Target, a hydrogenase maturation protease from an Acidobacteriota bacterium: MRTLVGAVGYRNLRDFSAAFSVLDRVAAELRPGTPASELYDKSDHRRIKTEDGEIVLEDVSYNPVAVVQWLQALPIEERFERVILISSLARGRTPGLVSEYRWDGDVPPDDEVQQAITEAVTGIIALENTIVIGGYFKALPAEVVIIEIEPLDHAFGPELSAPVSAAIAPLAERVRRLAALPAAIDDVVVARLPRRHAEKACTP

Starting binder, a nanobody (VHH) of 116 residues: EVQLVESGGGLVQAGGSLRLSCAASGSIFSFSQVGWYRQAPGKQRVVVASIIGLGKTFYSNSVKGRFTISRDNAKNTVYLQMNSLKPEDTAVYYCWLGGFRGRSYWGQGTQVTVSS

Predicted starting complex, target first:
Amino acid sequence: MRTLVGAVGYRNLRDFSAAFSVLDRVAAELRPGTPASELYDKSDHRRIKTEDGEIVLEDVSYNPVAVVQWLQALPIEERFERVILISSLARGRTPGLVSEYRWDGDVPPDDEVQQAITEAVTGIIALENTIVIGGYFKALPAEVVIIEIEPLDHAFGPELSAPVSAAIAPLAERVRRLAALPAAIDDVVVARLPRRHAEKACTP
Amino acid sequence: EVQLVESGGGLVQAGGSLRLSCAASGSIFSFSQVGWYRQAPGKQRVVVASIIGLGKTFYSNSVKGRFTISRDNAKNTVYLQMNSLKPEDTAVYYCWLGGFRGRSYWGQGTQVTVSS
């Protein structure tokens, strides 16, 4: 099984960087000696062979249209069967709370897709926009898992808040299982994407 | 694939100004973040300023109000205008591009020395 584990976030915005910390920990646990996320740019550190497949760890915090173009350009044998996207999103939950769901694959109406594309080309990087654009262009597999970490603090600086920092290790273990085990998806609740006007993500 | 070259460092008296430049060998448009880090002698490298997306700027508390980060995508160049320099600003300054397919790129660094 080929799995993409994608981090969406902003470096040096405290809890908005949390997804990179999860990727770093997953990489370190699967490849001991892996350096910190801000120095994690060696090609060998992004691809981890498993017994029956491969796990790809990727920073997908760039232009959502460019992310989708990358996915569309993959040869058939390199396409992912599962995509796990991790982001820190402020939704008024308890800080450090981790929420996960499998996307139901329901692409919103064309006007919302057009808005997601407009936001992407103006430099807004939001997890939902990557999913909406990717779904619209059929660039995503059937198995898309979304993981949200509730932030406490997103001031400028490198350090995670205490509750978000405490969530990293358990989440990294969960992500490793979801990425490696085909059956791990079976207990993930299926849900639709939150609607744009009711759950607008806090982004810088 | 992308190489970064810093320039504009040097020796300056406290209260003075310097402008650092970081020229990239390729397009910087695809990177979600650009920034400047510094490393003082015997200390770890720390971030001082960043641009996120096409325009939001962020500064550490120690440089806020004194330093200004900017980028010129047409010239593939990132700048750091440093005003009201203090001896505490003495460090090697590194340009950084990040957030493109798990890749970060660092320059070689430029020395800034602020005499009292």

The site consists mostly of loops. At the outset, the target's Tyr10, Arg11, Asn12, Leu13 and Phe156 meet the binder's CDR1, CDR2, framework and Trp96, while the target's Arg46, Glu58, Asp59 and Tyr62 meet CDR3. Numbering is sequential along each chain and follows no antibody scheme. Every structure here, and every gain, loss or lack of change, is computed rather than measured. Replacements are always in the binder, and each mutant is built from and compared with the reference, the best design up to that point.

The first mutant carries Lys56→Val in CDR2, where the lysine grazes the target's Pro204. This form is predicted to grip the target less tightly. It cannot be placed reliably on the target. A short, branched side chain may lack the reach or polarity that suits this position.

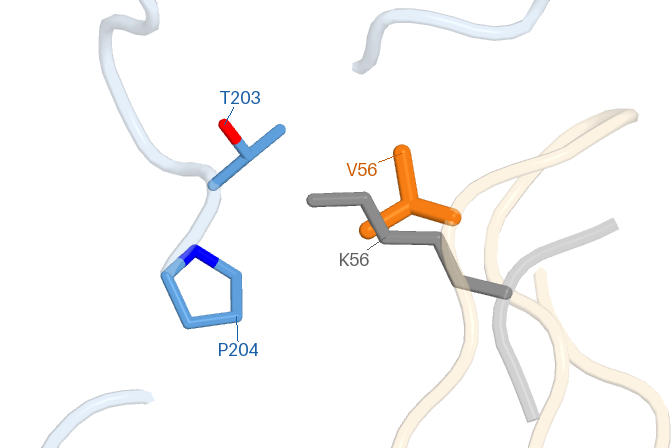
Lys56→Val near target Thr203 and Pro204, with the old side chain in gray, the new one in orange and target residues in blue. The close-ups each come from a single predicted structure, whose polar contacts are dashed; a bond that most other predictions lack is treated as absent in the text.

The next combines Phe58→Trp in CDR2 with Phe100→Lys and Arg103→Asp in CDR3. Phe58 rests against the target's Leu13 and Phe156, Phe100 against its Tyr62, and Arg103 lies near the like charge of its Arg46. The set appears strongly detrimental to predicted binding. No dependable complex emerges. Altering two aromatic contacts at once may outweigh any relief of charge repulsion, but the three effects cannot be separated.

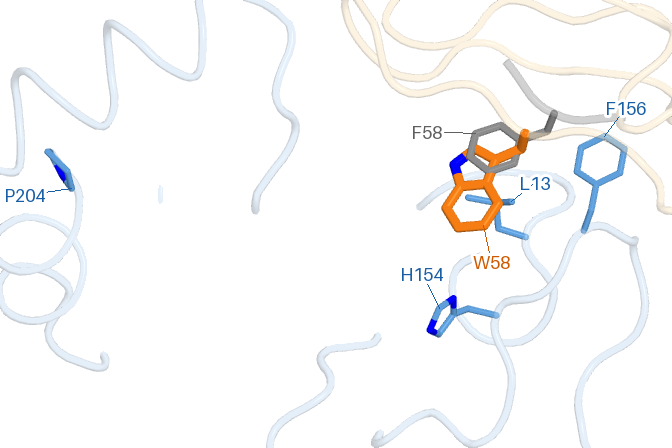
Phe58→Trp with target Leu13, His154, Phe156 and Pro204.

Lys56→Arg is paired with Ser104→Glu in CDR3, replacing residues that only brush the target's Pro204 and Asp41, respectively. Predicted binding goes up, and this mutant becomes the reference. Arg56 lies against Pro204 and hydrogen-bonds to its backbone, as a long side chain with several donors can, while Glu104 has no lasting target contact. Binder Arg101 leaves the target's Trp70 and gains its His45 and Ser43 backbone, and binder Arg103 now pairs with target Asp44. The gain could stem from either replacement, or both.

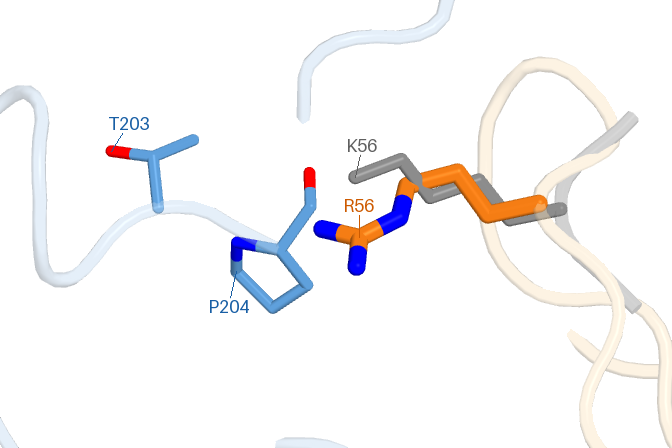
Lys56→Arg with target Thr203 and Pro204.

Arg103→Ser changes the residue that lies against the target's Asp44 and forms a salt bridge with it. Introducing it gives a large decline in predicted binding. The binder's position becomes uncertain. Serine has neither the charge nor the length to keep the bridge, which suggests that this pairing helps anchor CDR3.

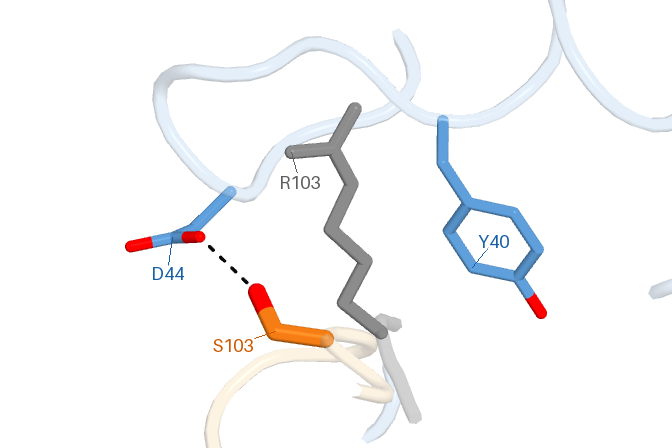
Arg103→Ser with target Tyr40 and Asp44.

Ser50→Lys and Tyr59→Ala both fall in CDR2, where Ser50 sits against the target's Phe156 and Tyr59 skims it. Modelled binding moves sharply downward relative to the reference. No reliable arrangement is found. A long, charged lysine may fit poorly beside the aromatic ring, although it is not tested alone.

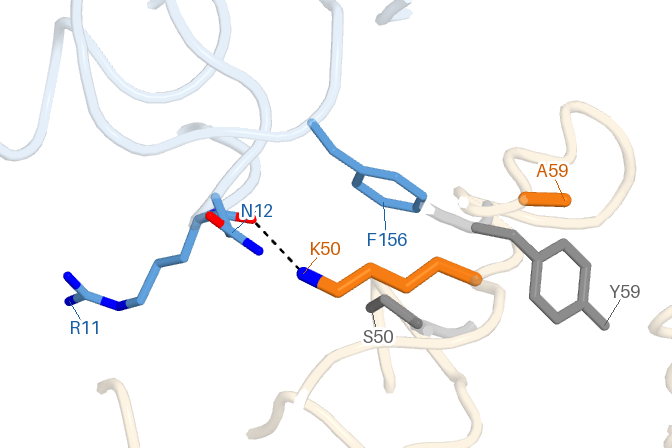
Ser50→Lys and Tyr59→Ala with target Arg11, Asn12 and Phe156.

Gln33→Arg, Leu54→Asn and Glu104→Met span all three CDRs. Gln33 contacts the target's Tyr10 and Arg11 and hydrogen-bonds to the Arg11 backbone, Leu54 covers its Thr122 and Gly123, and Glu104 has no stable partner. The triple mutant is expected to grip far less tightly. Its placement is unresolved. A positive charge beside Arg11 and the loss of a nonpolar side chain at position 54 are both plausible causes.

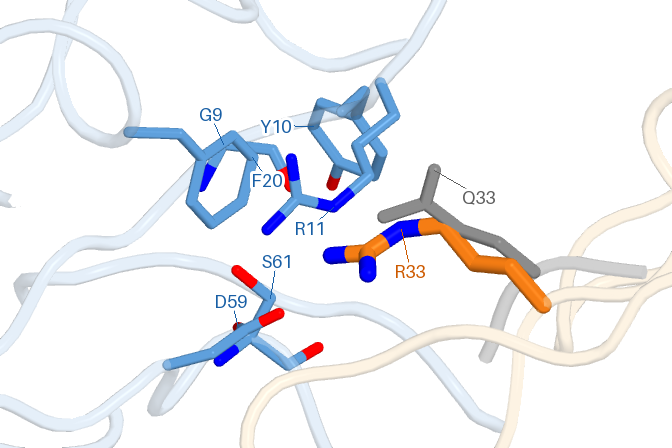
Gln33→Arg, overlaid on the earlier design's pose, with target Tyr10, Arg11, Asp59 and Ser61.

Phe58→Met exchanges the CDR2 ring that meets the target's Leu13 and Phe156. In the model, it appears detrimental to binding. Methionine reaches both partners, so the contacts alone do not explain the loss. A flat, rigid ring probably fills this nonpolar patch better than a flexible chain.

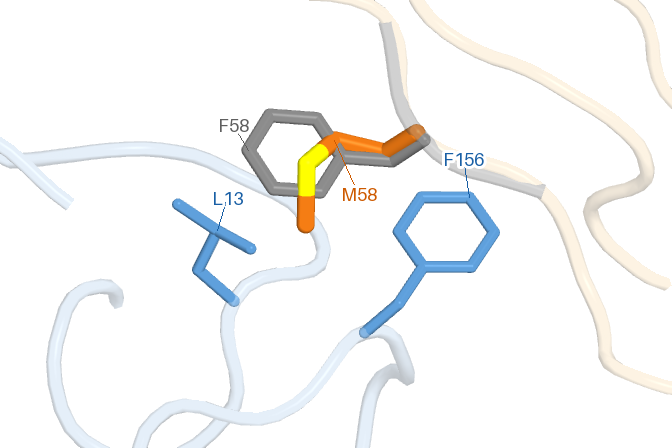
Phe58→Met with target Leu13 and Phe156.

Ser32→Val alters a CDR1 residue in marginal contact with the target's Ser61 and Ile125. Computed binding goes down. Valine finds no steady partner. Binder Gln33 loses target Tyr10, Arg101 loses its bond to the Ser43 backbone, and Arg103 no longer lies closely against Asp44. New contacts of binder Arg101 with target Trp70 and of binder Glu104 with target Arg11 apparently fail to compensate, suggesting that valine disturbs how the loops are seated.

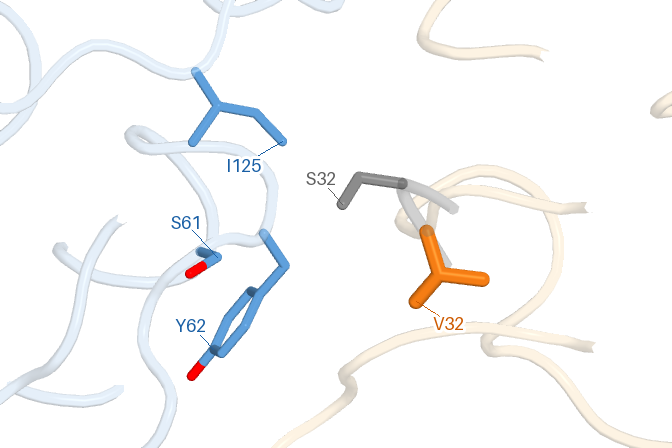
Ser32→Val with target Ser61, Tyr62 and Ile125.

Gly102→Ser adds a side chain to a CDR3 residue whose backbone hydrogen-bonds to the target's Tyr40. The result is a decline in predicted binding. Ser102 touches the target's Arg46 and hydrogen-bonds to Glu58 and the Asp59 backbone. However, binder Arg56 loses its bond to target Pro204, and Arg101 loses Ser43 and His45. In this background, the new bonds seem to come at the expense of existing ones.

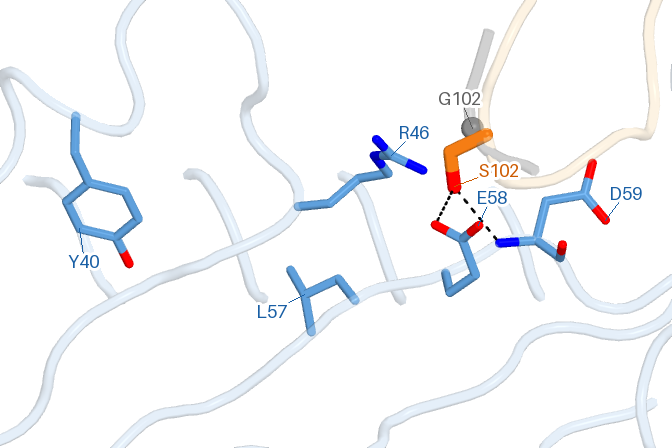
Gly102→Ser with target Tyr40, Arg46, Leu57, Glu58 and Asp59.

Phe58→Tyr and Tyr59→His are joined by Gly99→Glu in CDR3. Phe58 contacts the target's Leu13 and Phe156, Tyr59 grazes Phe156, and Gly99 lightly touches Asp59, Ser61 and Tyr62. Per the model, binding moves steeply downward. The complex is poorly defined. Glutamate could crowd the loop and repel target Asp59, and the added hydroxyl at position 58 may not suit a nonpolar patch.

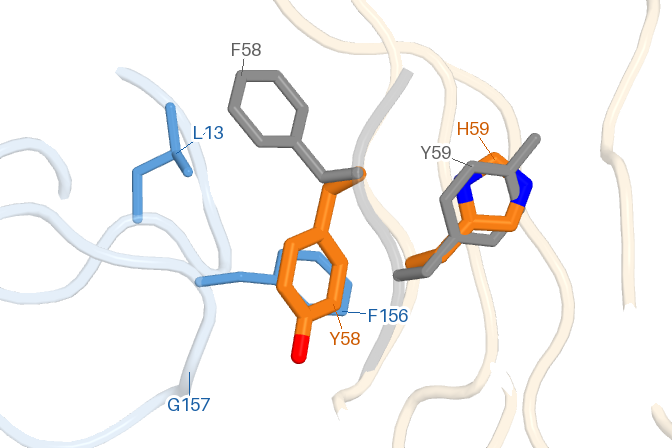
Phe58→Tyr and Tyr59→His, overlaid on the earlier design's pose, with target Leu13, Phe156 and Gly157.

Leu54→Met comes with Arg101→Lys. Leu54 contacts the target's Thr122 and Gly123. Arg101 lies along its His45, Glu58 and Tyr62, hydrogen-bonds to the Ser43 backbone, and makes a backbone-to-backbone bond with Asp59. This form is predicted to grip about as tightly as the reference, which is retained. Met54 keeps both partners, Lys101 makes only light contacts, and binder Glu104 gains a salt bridge to target Arg11. That bridge, or the conserved positive charge at position 101, may cushion the loss of arginine's contacts.

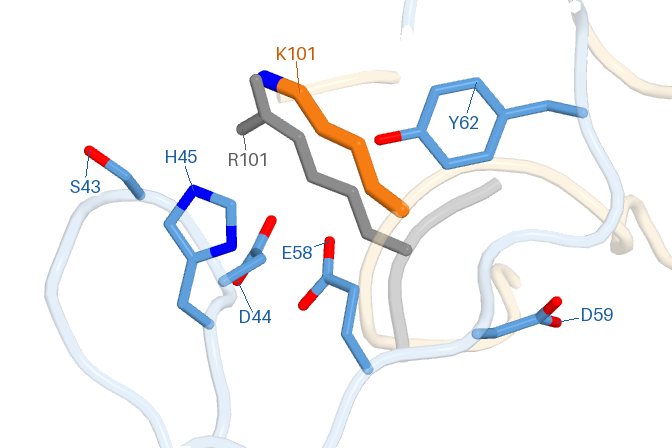
Arg101→Lys with target Ser43, Asp44, His45, Glu58, Asp59 and Tyr62.

Ser50→Arg, Phe58→His and Tyr59→Phe change three CDR2 residues around the target's Phe156. The first two lie against it, Phe58 also meets Leu13, and Tyr59 makes glancing contact. The combination appears highly detrimental to modelled binding. No trustworthy pose results. A bulky cation and a more polar ring probably match this hydrophobic surface poorly, though neither is isolated.

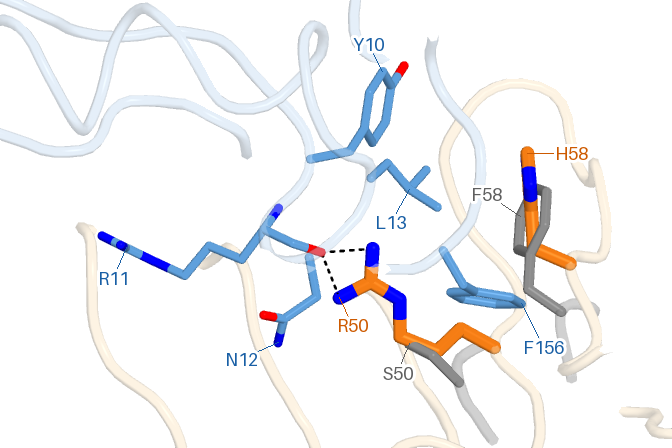
Phe58→His and Ser50→Arg with target Tyr10, Arg11, Asn12, Leu13 and Phe156.

Gln33→Asn shortens by one methylene the CDR1 side chain that contacts the target's Tyr10 and Arg11 and bonds to the Arg11 backbone. Predicted binding goes down markedly. The binder no longer settles in a definite position. Since the amide is kept, this site likely needs it presented at glutamine's length.

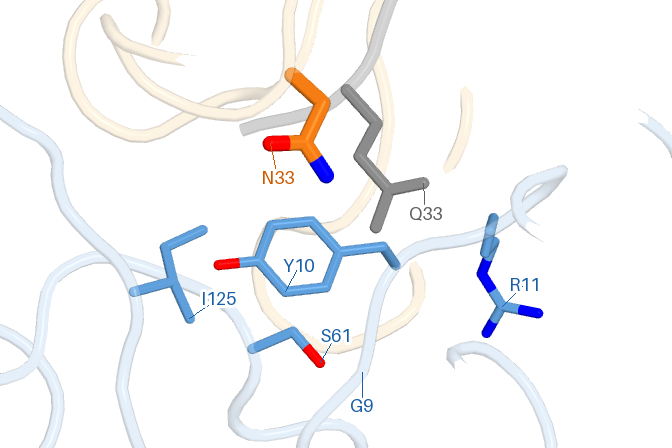
Gln33→Asn with target Gly9, Tyr10, Arg11, Ser61 and Ile125.

Ser50→Tyr and Ile52→Phe in CDR2 accompany Glu104→Asp. Ser50 adjoins the target's Phe156, Ile52 meets its Tyr10 and Leu13, and Glu104 has no persistent contact. Together they bring a large decline in computed binding. The docked arrangement is unreliable. Two added rings may overfill the interface. Every mutant that enlarges position 50 fares badly, but each carries other replacements too.

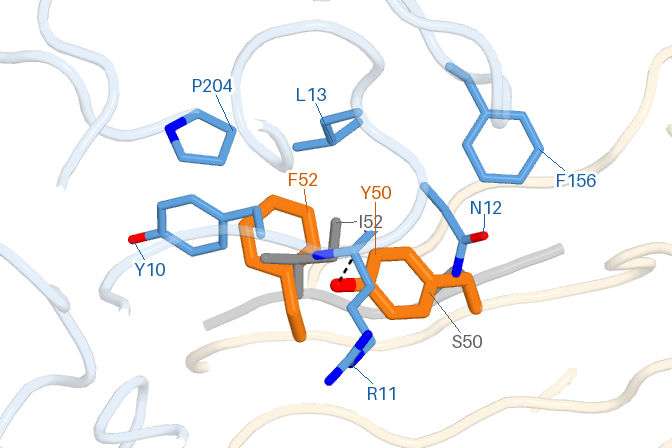
Ile52→Phe and Ser50→Tyr with target Tyr10, Arg11, Asn12, Leu13, Phe156 and Pro204.

Gly53→Leu and Leu54→Ile in CDR2 are combined with Gly102→Ser. Gly53 has no regular partner, Leu54 contacts the target's Thr122 and Gly123, and the Gly102 backbone bonds to its Tyr40. Modelled binding moves upward, and all three are carried into the new reference. Leu53 lies on target Gly123, Ile54 on Gly123 and Ile124, and Ser102 contacts Tyr40 and bonds to the Asp59 backbone. Binder Ile52 loses target Leu13, and Arg101 loses Ser43 and His45. Because Gly102→Ser alone is unfavorable, the added nonpolar coverage from CDR2 is a likely source of the gain, although serine may behave differently in this setting.

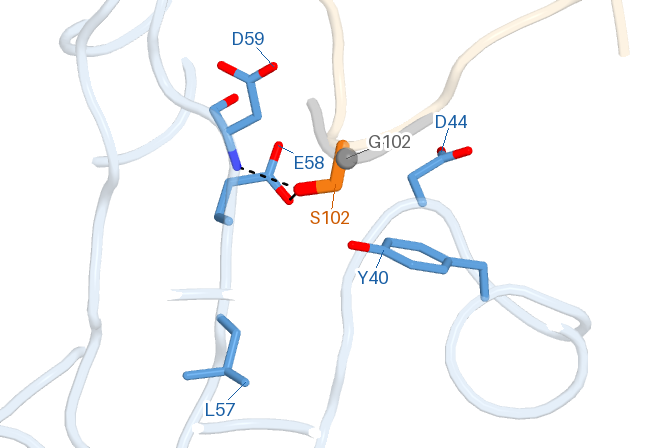
Gly102→Ser with target Tyr40, Asp44, Leu57, Glu58 and Asp59.

Tyr59→Val changes a CDR2 residue at the fringe of the target's Phe156. This form is predicted to grip more tightly and becomes the reference. Valine likewise only grazes Phe156. Binder Arg101 recovers target His45 and the Ser43 backbone, Ser102 loses its bond to Asp59, and binder Glu1 approaches the like charge of target Asp44. The local contacts do not explain the gain, which may reflect an indirect shift in the pose.

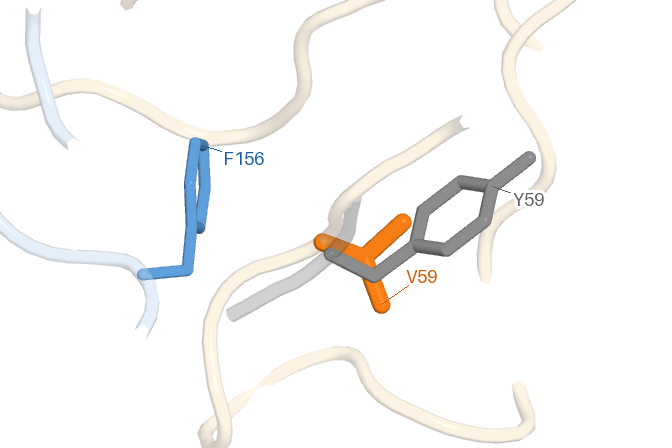
Tyr59→Val with target Phe156.

This last mutant is the best overall, with a confidently modelled interface and far better predicted binding than the starting binder. It carries Gly53→Leu, Leu54→Ile, Lys56→Arg, Tyr59→Val, Gly102→Ser and Ser104→Glu, although Arg56 and Glu104 are not among its steady target contacts.

Final binder: EVQLVESGGGLVQAGGSLRLSCAASGSIFSFSQVGWYRQAPGKQRVVVASIILIGRTFVSNSVKGRFTISRDNAKNTVYLQMNSLKPEDTAVYYCWLGGFRSREYWGQGTQVTVSS

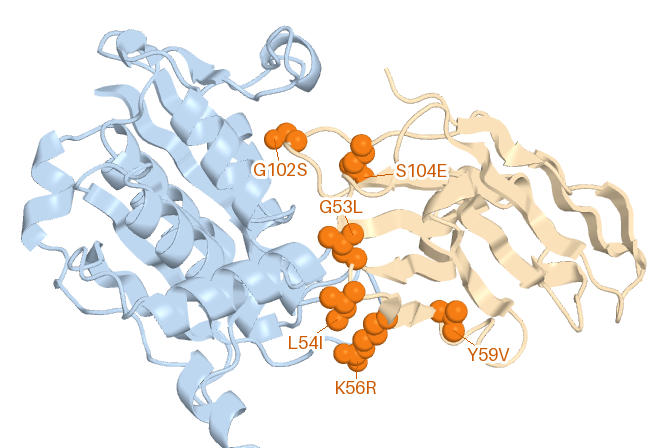
The final complex, with the target in pale blue, the binder in pale orange and the side chains that differ from the start as orange spheres.

On the target's Tyr10–Leu13 loop and Phe156, the predictions favor a binder with glutamine at 33 to reach the Arg11 backbone, phenylalanine at 58 against Leu13 and Phe156, and probably a small residue at 50. Binder Tyr37, Val47, Ile52 and Trp96 complete this patch, but none is tested alone. Aliphatic side chains at 53 and 54 suit the target's Gly123 and Ile124, and valine is preferred to tyrosine at 59. In CDR3, the predictions favor arginine at 103 opposite target Asp44, with Phe100 retained against Tyr62 and a positive residue at 101 near Glu58. Serine at 102 is supported only alongside the replacements at 53 and 54. They disfavor shortening Gln33 or Arg103, exchanging Phe58 for methionine, and placing valine at 32 or 56. On the weaker evidence of combined replacements, bulk or charge at 50 and an acid at 99 are also best avoided.